Reading a nanobody interface on a bacterial universal stress protein

The target is a bacterial universal stress protein. The site considered here is a stretch of beta sheet with a neighboring loop and helix.

Target sequence: MKTINKILYATDFSESSLPAGDYALTLAKLAGAEVHVLHVIGEFTDRRKSRIQPESMALLEREVEIQAFKEMEGFCREVFDEEIPYTTEVVMGHPFEEIIKIAQQSAFDLIVVGTHGRTGLERVFVGSTAERLVRRSPVAVLTVRSGA

Starting nanobody: EVQLVESGGGLVQPGGSLRLSCAASGFTFSKRYMSWVRQAPGKGLEWIGRIWVRGSTDYNPSLKSLVTISRDNSKNTLYLQMNSLRAEDTATYYCAREPKHPMIRKNPLADIDYWGQGTTVTVSS

Predicted starting complex, target first:
């Protein structure tokens, strides 16, 4: 029987990702699992196109990271409300690549993600990150629709 | 009052093994993430590793082959097993408590919210 001990919940902090958080909470309670909440900052991944000086880019990246951690704290309090043990992480990079890397490095049993990101305007049922995870993840993936 | 009291330090020969203990009180030990940290004479603090609430471990890559962290929640005790000890492992070893919800960062020392008093390990031939 497969045991679920560690759950990786990847989120962009949007309301559309909240149902996936609810499922992560429910599964953690049912399985007695720990949750790691991951947010990937993706807007700085193409440095070849940036015209910002290196020292100014470093300051901007630091400020974006600081704000992301603050948002993470508020988000996790809303979703989990101290009901389960969890850790948090904010990284810069490509969402799909960072999610896979972290899931394998720390031997996660399950990845939980929403099907859509911040835009919510997609004509398809599944956004690109969720689609790639379903097709290519070596770790089991639970995708959760963001609404109606 | 939070207390973390390390024990088990002492003199050990190179190649030897030693198990350190940390007795915790004043908080719910079983619900907290815990770390070990060391400081060699004249050097800075070096994070050894962390143990999660349910027993998963993260280690400093440079020390991963030398150490094992474990916990016994029924005894409120954290352990550090060290094997194949070398002279450079001579240090004061600290038990440390992490926040309730650790933020995983490149510098794991930044988030430690309570430190033990330390126990000294000397490895000498």
């Amino acid at each position: 029987m497969k045991t679920i001990n560690k759950i990786l919940y990847a989120t962009d902090f949007s309301e559309s990702s909240l149902p996936a958080g609810d499922y992560a909470l429910t599964l953690a309670k049912l399985a007695g699992a720990e949750v790691h909440v991951l947010h990937v900052i993706g807007e700085f991944t193409d440095r070849r196109k940036s015209r910002i000086q290196p020292e100014s880019m470093a300051l901007l990246e630091r400020e974006v990271e600081i704000q992301a951690f603050k948002e993470m704290e508020g988000f996790c309090r809303e979703v989990f409300d101290e009901e389960i043990p969890y850790t948090t992480e904010v990284v810069m990079g490509h969402p799909f690549e960072e999610i896979i890397k972290i899931a394998q490095q720390s031997a996660f049993d399950l990845i939980v993600v929403g099907t859509h990101g911040r835009t919510g305007l997609e004509r398809v049922f599944v956004g690109s990150t969720a689609e790639r995870l379903v097709r290519r993840s070596p770790v089991a993936v639970l995708t959760v629709r963001s609404g109606a | 009052e939070v207390q973390l009291v390390e024990s088990g330090g002492g003199l050990v020969q190179p190649g030897g093994s030693l198990r350190l203990s940390c007795a915790a009180s004043g908080f719910t030990f079983s619900k907290r993430y815990m770390s070990w940290v060391r400081q060699a004479p004249g050097k800075g603090l070096e994070w050894i590793g962390r143990i999660w609430v349910r027993g998963s471990t993260d280690y400093n890559p440079s020390l991963k082959s030398l150490v094992t962290i474990s916990r016994d929640n029924s005894k409120n005790t954290l352990y550090l097993q060290m094997n194949s000890l070398r002279a450079e492992d001579t240090a004061t070893y600290y038990c440390a408590r992490e926040p309730k919800h650790p933020m995983i960062r490149k510098n794991p020392l930044a988030d430690i919210d309570y430190w033990g008093q330390g126990t000294t390990v000397t490895v000498s031939s």

Numbering is sequential along each chain. Target residues E34 to H36 and Y86 to E89 lie in strands, E82, I84 and P85 in a loop, and F69 in a helix. Below, residues belong to the binder unless marked as the target's, and CDR1 to CDR3 are its binding loops. Every structure and every effect on binding comes from a computational model, not from measurement. Each mutant is made from the best design so far, called the parent, and compared with it.

The first mutant combines Y33F, R54K, P102V and A110D. Y33 in CDR1 hydrogen-bonds to target E34, and R54 in CDR2 to target G32 and E34. In CDR3, P102 pairs backbones with target T88, while A110 has no lasting contact. By the model's reckoning, this mutant is a far weaker binder than the parent. It cannot be placed reliably on the target, and no one mutation can be blamed.

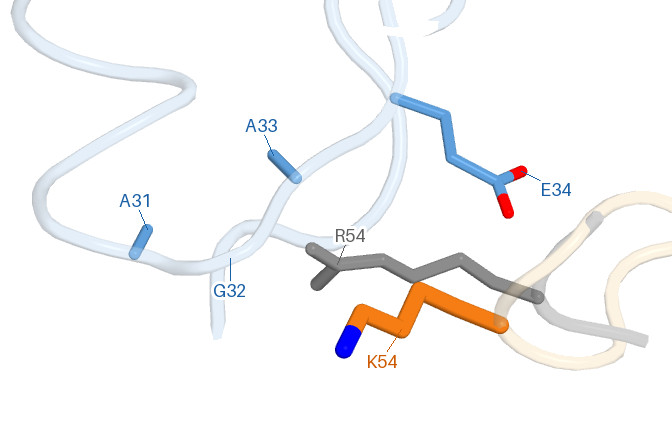
R54K near target G32 and E34, with the old side chain gray, the new one orange and target residues blue. The close-ups each come from a single predicted structure, whose polar contacts are dashed; the discussion ignores those that don't recur across predictions.

Next is A110D alone, at that noncontacting CDR3 position. Carrying it, the binder is predicted to attach about as firmly as the parent, which stays in place. The aspartate finds no steady partner either, so the previous loss probably involves the other mutations.

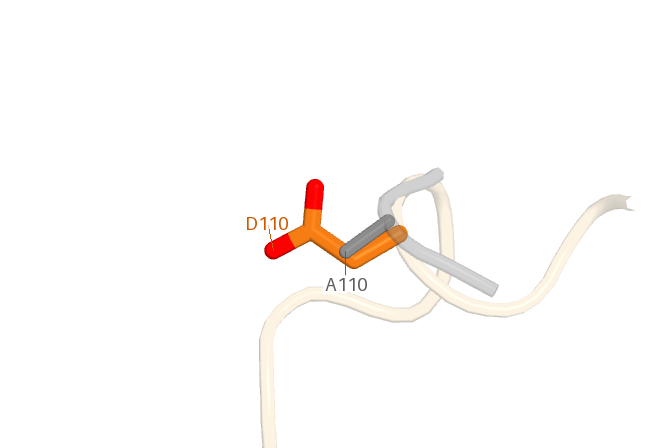
A110D, with no target residue close enough to draw.

H101E replaces a CDR3 histidine that lies against target E82 and Y86 and hydrogen-bonds to both. If it is applied, binding is expected to drop sharply. No dependable pose emerges, but a carboxylate beside target E82 would plausibly turn a hydrogen bond into repulsion.

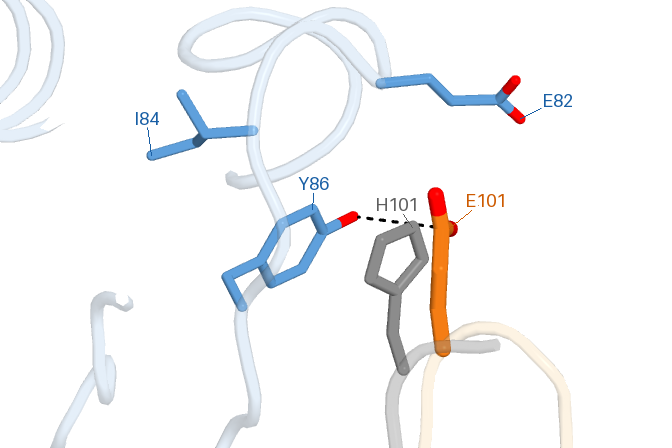
H101E near target E82, I84 and Y86.

Y33F and M103P come together. Y33 bonds to target E34 and rests on target T87, while M103 in CDR3 touches target F69. The model rates this mutant a stronger binder, and it becomes the parent. F33 gives up the hydrogen bond and lies across target P85, Y86 and T87. P103 keeps the contact with target F69, and W52 now reaches target T87. Broader ring packing or a loop stiffened by proline could help, but the two mutations are not separated.

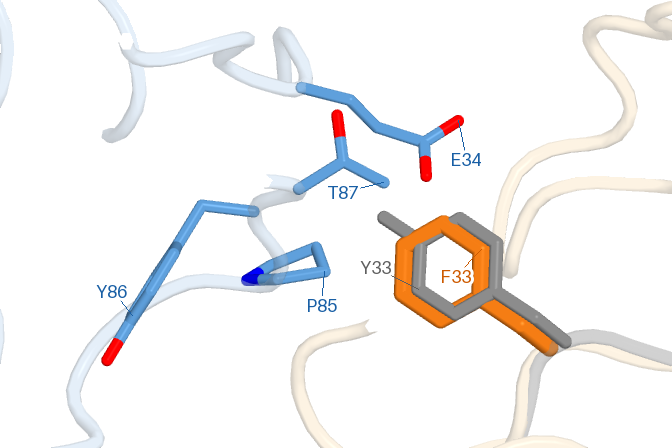
Y33F near target E34, P85, Y86 and T87.

The next mutant carries W52T, S56R, P102V and R105L. In CDR2, W52 sits against target K6, E34 and T87, and S56 against target K6. P102 meets target T87 and T88, and R105 grazes target F69. With these mutations, the binder is predicted to attach much less firmly. Its position is uncertain. Losing the large tryptophan ring and putting arginine near a target lysine are both possible causes.

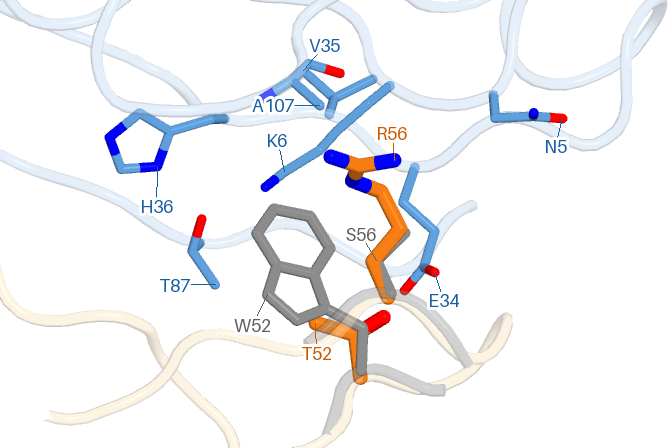
W52T and S56R, overlaid on the parent's pose, near target K6, E34 and T87.

W52E changes only that tryptophan, with its contacts to target K6, E34 and T87. When it is applied, modelled binding goes down. E52 sits close to the like-charged target E34, F33 and V53 lose target P85, and V53 loses its backbone bond to target E34. Repulsion and lost bulk probably unsettle the whole patch.

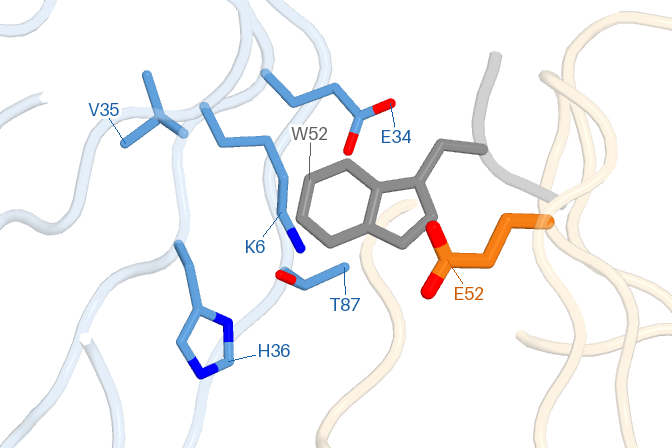
W52E near target K6, E34, H36 and T87.

W52Y, R54L, H101V and P102Q span two loops. W52 and R54 both touch target E34, H101 meets target E82 and Y86, and P102 lies along target T87 and T88. The model judges this a much weaker binder than the parent. With no trustworthy pose, contacts cannot show which mutation matters.

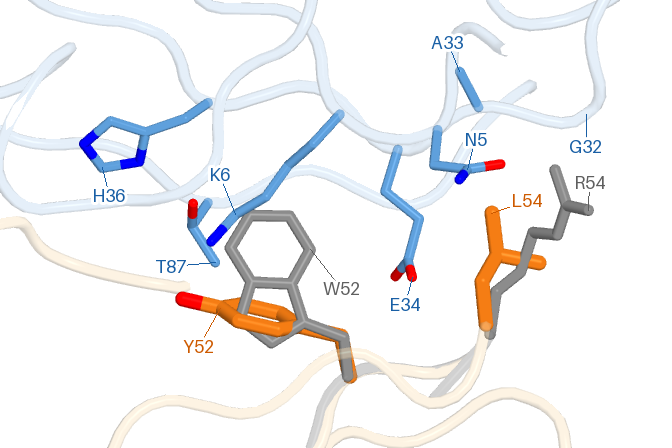
R54L and W52Y, overlaid on the parent's pose, near target K6, G32, E34 and T87.

Another mutant joins F33Y, R54E, S56G and I104T. F33 covers target P85 to T87, R54 bonds to target G32 and E34, and S56 touches target K6. I104 in CDR3 nestles among target H36, T87 and E89 and pairs backbones with target T88. So changed, the binder is expected to attach far less firmly. The model cannot settle on a placement. An acid near target E34, or a smaller and more polar residue at 104, could contribute.

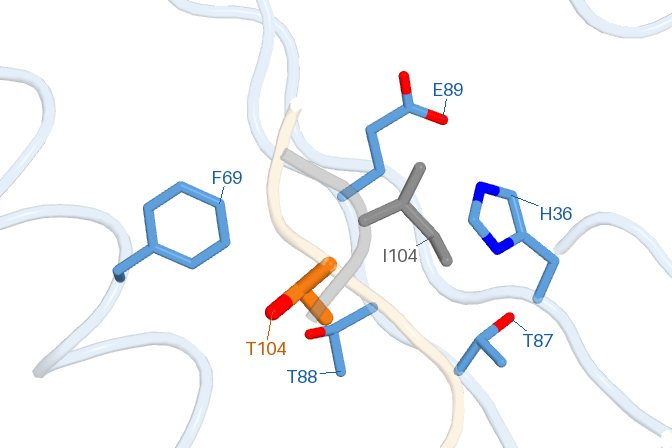
I104T, overlaid on the parent's pose, near target H36, T87, T88 and E89.

F33T, R54L, K100I and H101F follow. F33 and H101 both lean on target Y86, which K100 only brushes, while R54 holds target G32 and E34. If these are applied, predicted binding falls steeply. There is no reliable structure to inspect, though removing the ring at 33 is one plausible cost.

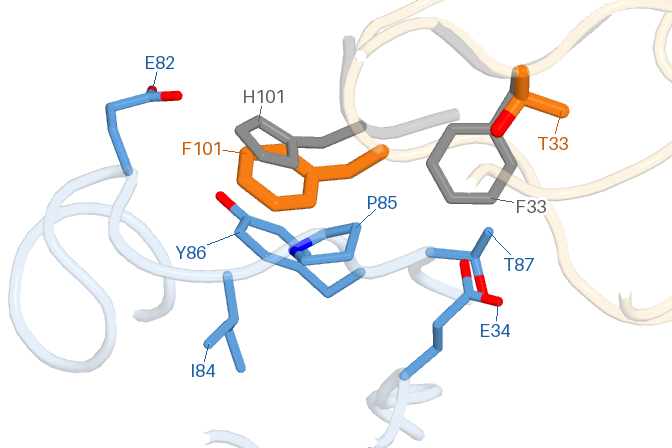
H101F and F33T, overlaid on the parent's pose, near target E82, P85, Y86 and T87.

Next come V53P, R54G, P102V and D111N. V53 touches target P85 and bonds through its backbone to target E34, and R54 bonds to target G32 and E34. P102 meets target T87 and T88, and D111 in CDR3 has no steady partner. By the model's reckoning this is a stronger binder, and it becomes the parent. P53 still touches target P85, while G54 and N111 make no lasting contact. The old hydrogen bonds from 53 and 54 disappear, as does that from H101 to target E82, and W52 trades target K6 for target Y86. V102 now pairs backbones with both target Y86 and T88. Unlike proline, valine has a backbone NH to donate, so better strand pairing may outweigh the losses. Still, V102 also appears in two much weaker predicted binders and cannot take the credit alone.

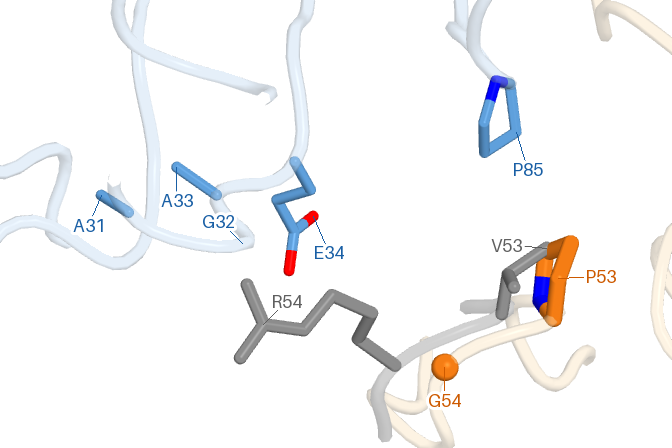
R54G and V53P near target G32, E34 and P85.

P53V, G54R, P103I and N107D are then made together. P53 touches target P85 and P103 touches target F69, while G54 and N107 have no steady contacts. Carrying these, the binder is predicted to attach much less firmly. No convincing pose results. Since an earlier parent accommodates V53 and R54, the cause may lie in the CDR3 mutations or in the changed context.

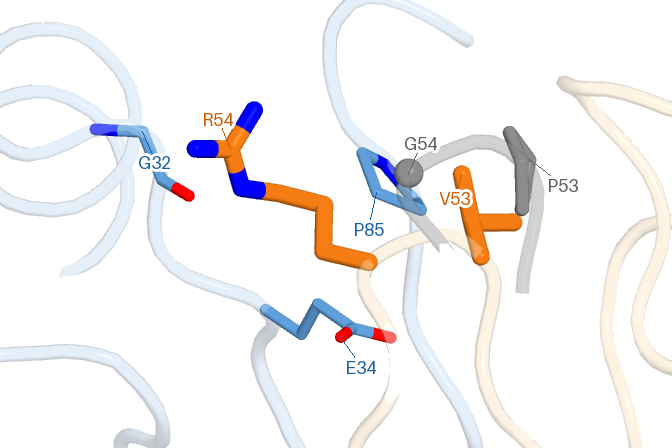
G54R and P53V near target G32, E34 and P85.

The next set is F33Y, H101R, P103I and N107D. F33 spans target P85 to T87, H101 rests on target Y86, P103 meets target F69, and N107 has no regular partner. With this set applied, computed binding drops sharply. The placement is unresolved. The recurrence of P103I and N107D casts suspicion on them without isolating either.

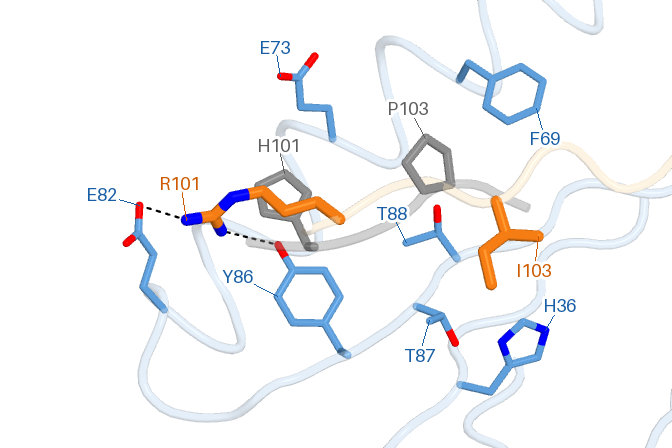
H101R and P103I near target F69, E82 and Y86.

F33G removes the side chain lying across target P85, Y86 and T87. The model makes this mutant a far weaker binder than the parent. Although it yields no reliable pose, a single mutation allows a cleaner inference: the ring is probably an anchor, and glycine offers no packing and may loosen the backbone.

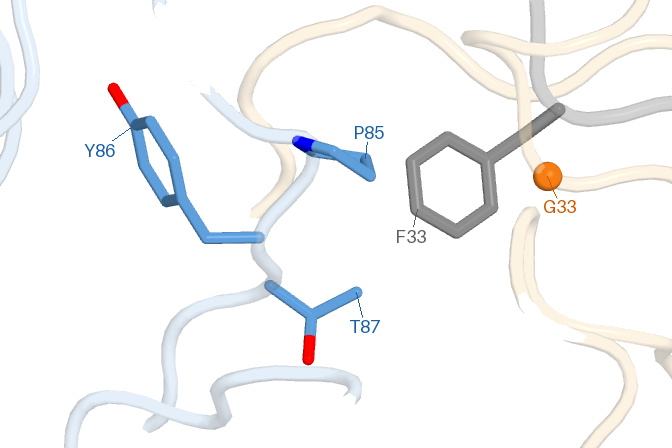
F33G near target P85, Y86 and T87.

F33A, W52H, P53K and P103M alter all three loops. Between them, F33, W52 and P53 cover target E34 and P85 to T87, and P103 touches target F69. With these mutations, the binder is expected to hold far less firmly. Its contacts cannot be read with confidence, but the loss fits a need for a ring at 33.

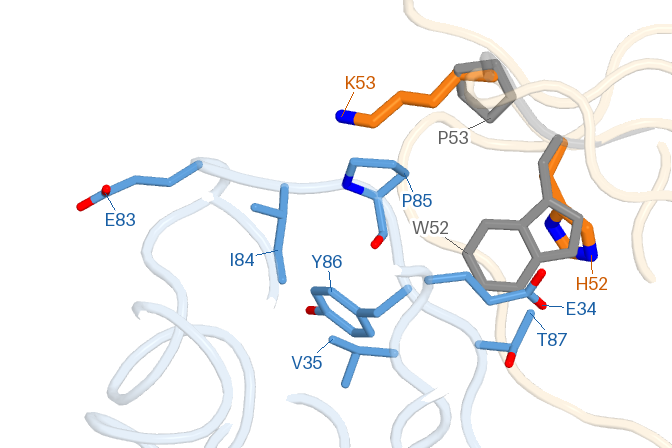
W52H and P53K, overlaid on the parent's pose, near target E34, P85, Y86 and T87.

N111D restores the starting aspartate at a position with no steady target contact. If it is applied, predicted binding goes up, and this mutant becomes the parent. D111 makes no steady contact either, but R105 now rests on target F69. An indirect effect on the shape of CDR3 is possible, though the contacts do not establish it. A mutation carried forward in a successful group, as D111N is, need not itself be helpful.

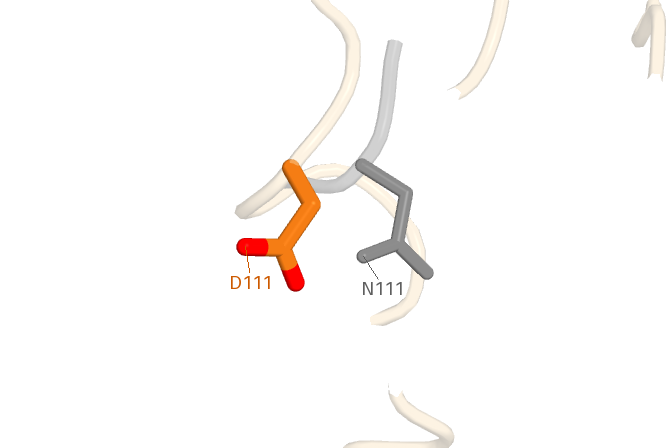
N111D, with no target residue close enough to draw.

P53A and P103M replace the prolines touching target P85 and F69, respectively. By the model's reckoning, this is a much weaker binder than the parent. It has no dependable placement. One or both prolines may hold their loops in a shape that fits the site.

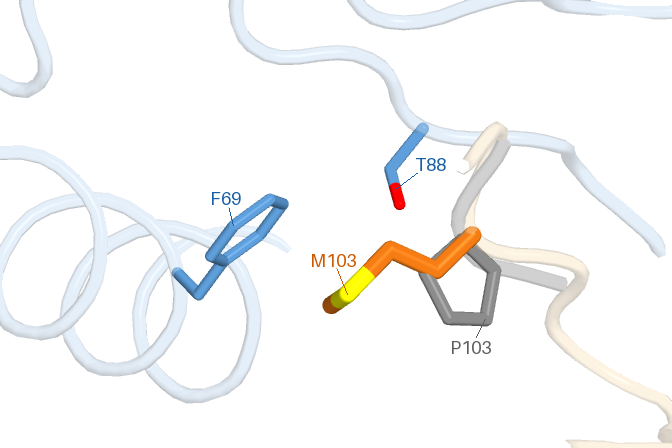
P103M near target F69 and T88.

H101F exchanges the histidine resting on target Y86 for a larger, nonpolar ring. Carrying it, the binder is predicted to attach less firmly. F101 also rests on target Y86, so the contacts do not explain the loss. Histidine's size or polarity may better suit this spot, which has charged target residues nearby.

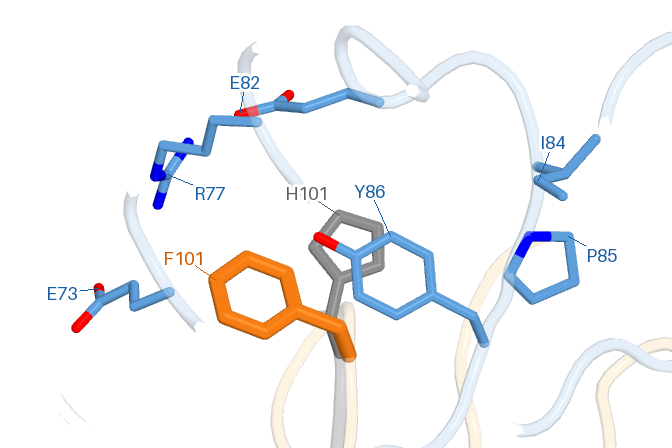
H101F near target E73, R77, E82 and Y86.

F33W enlarges the ring that, in this parent, touches target P85 and T87. If it is applied, modelled binding falls steeply. No pose is secure, but tryptophan may be too bulky. Taken with F33G, this suggests a narrow size preference.

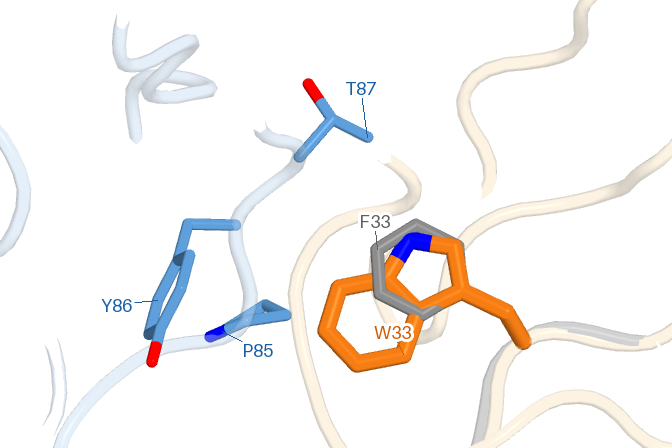
F33W, overlaid on the parent's pose, near target P85, Y86 and T87.

The best design overall is the parent produced by N111D. It differs from the start by Y33F, V53P, R54G, P102V and M103P, and is predicted to bind far better, with a confidently modelled interface.

Final sequence: EVQLVESGGGLVQPGGSLRLSCAASGFTFSKRFMSWVRQAPGKGLEWIGRIWPGGSTDYNPSLKSLVTISRDNSKNTLYLQMNSLRAEDTATYYCAREPKHVPIRKNPLADIDYWGQGTTVTVSS

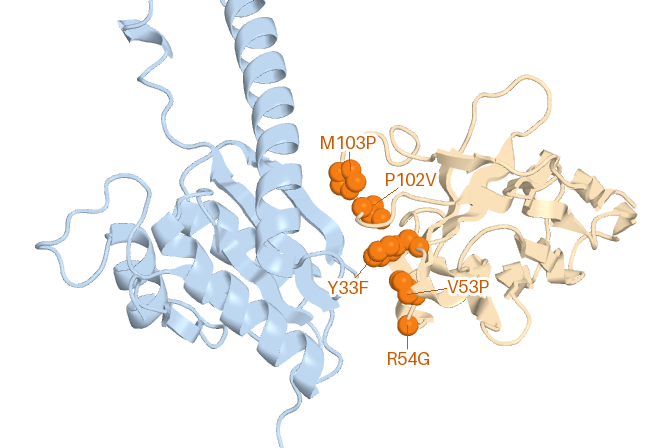
The final complex, with the target pale blue, the binder pale orange and side chains that differ from the start as orange spheres.

The predictions favor a binder that pairs its CDR3 backbone with the target's strand and packs side chains around it. V102 offers backbone hydrogen bonds to target Y86 and T88, and hydrophobic I104 bonds to target T88 while lying among target H36, T87 and E89. P103 and R105 meet target F69. Beside them, phenylalanine at 33, tryptophan at 52 and proline at 53 cluster around target P85, and S56 hydrogen-bonds to target E34.

Single mutations support phenylalanine at 33, tryptophan over glutamate at 52, histidine at 101 and, away from the interface, aspartate over asparagine at 111. The support for P53, G54, V102, P103 and I104 comes only from combinations and modelled contacts. The predictions disfavor removing the ring at 33 or enlarging it to tryptophan, putting phenylalanine at 101, replacing both prolines together, and placing acids at 52 or 101, close to the target's own glutamates.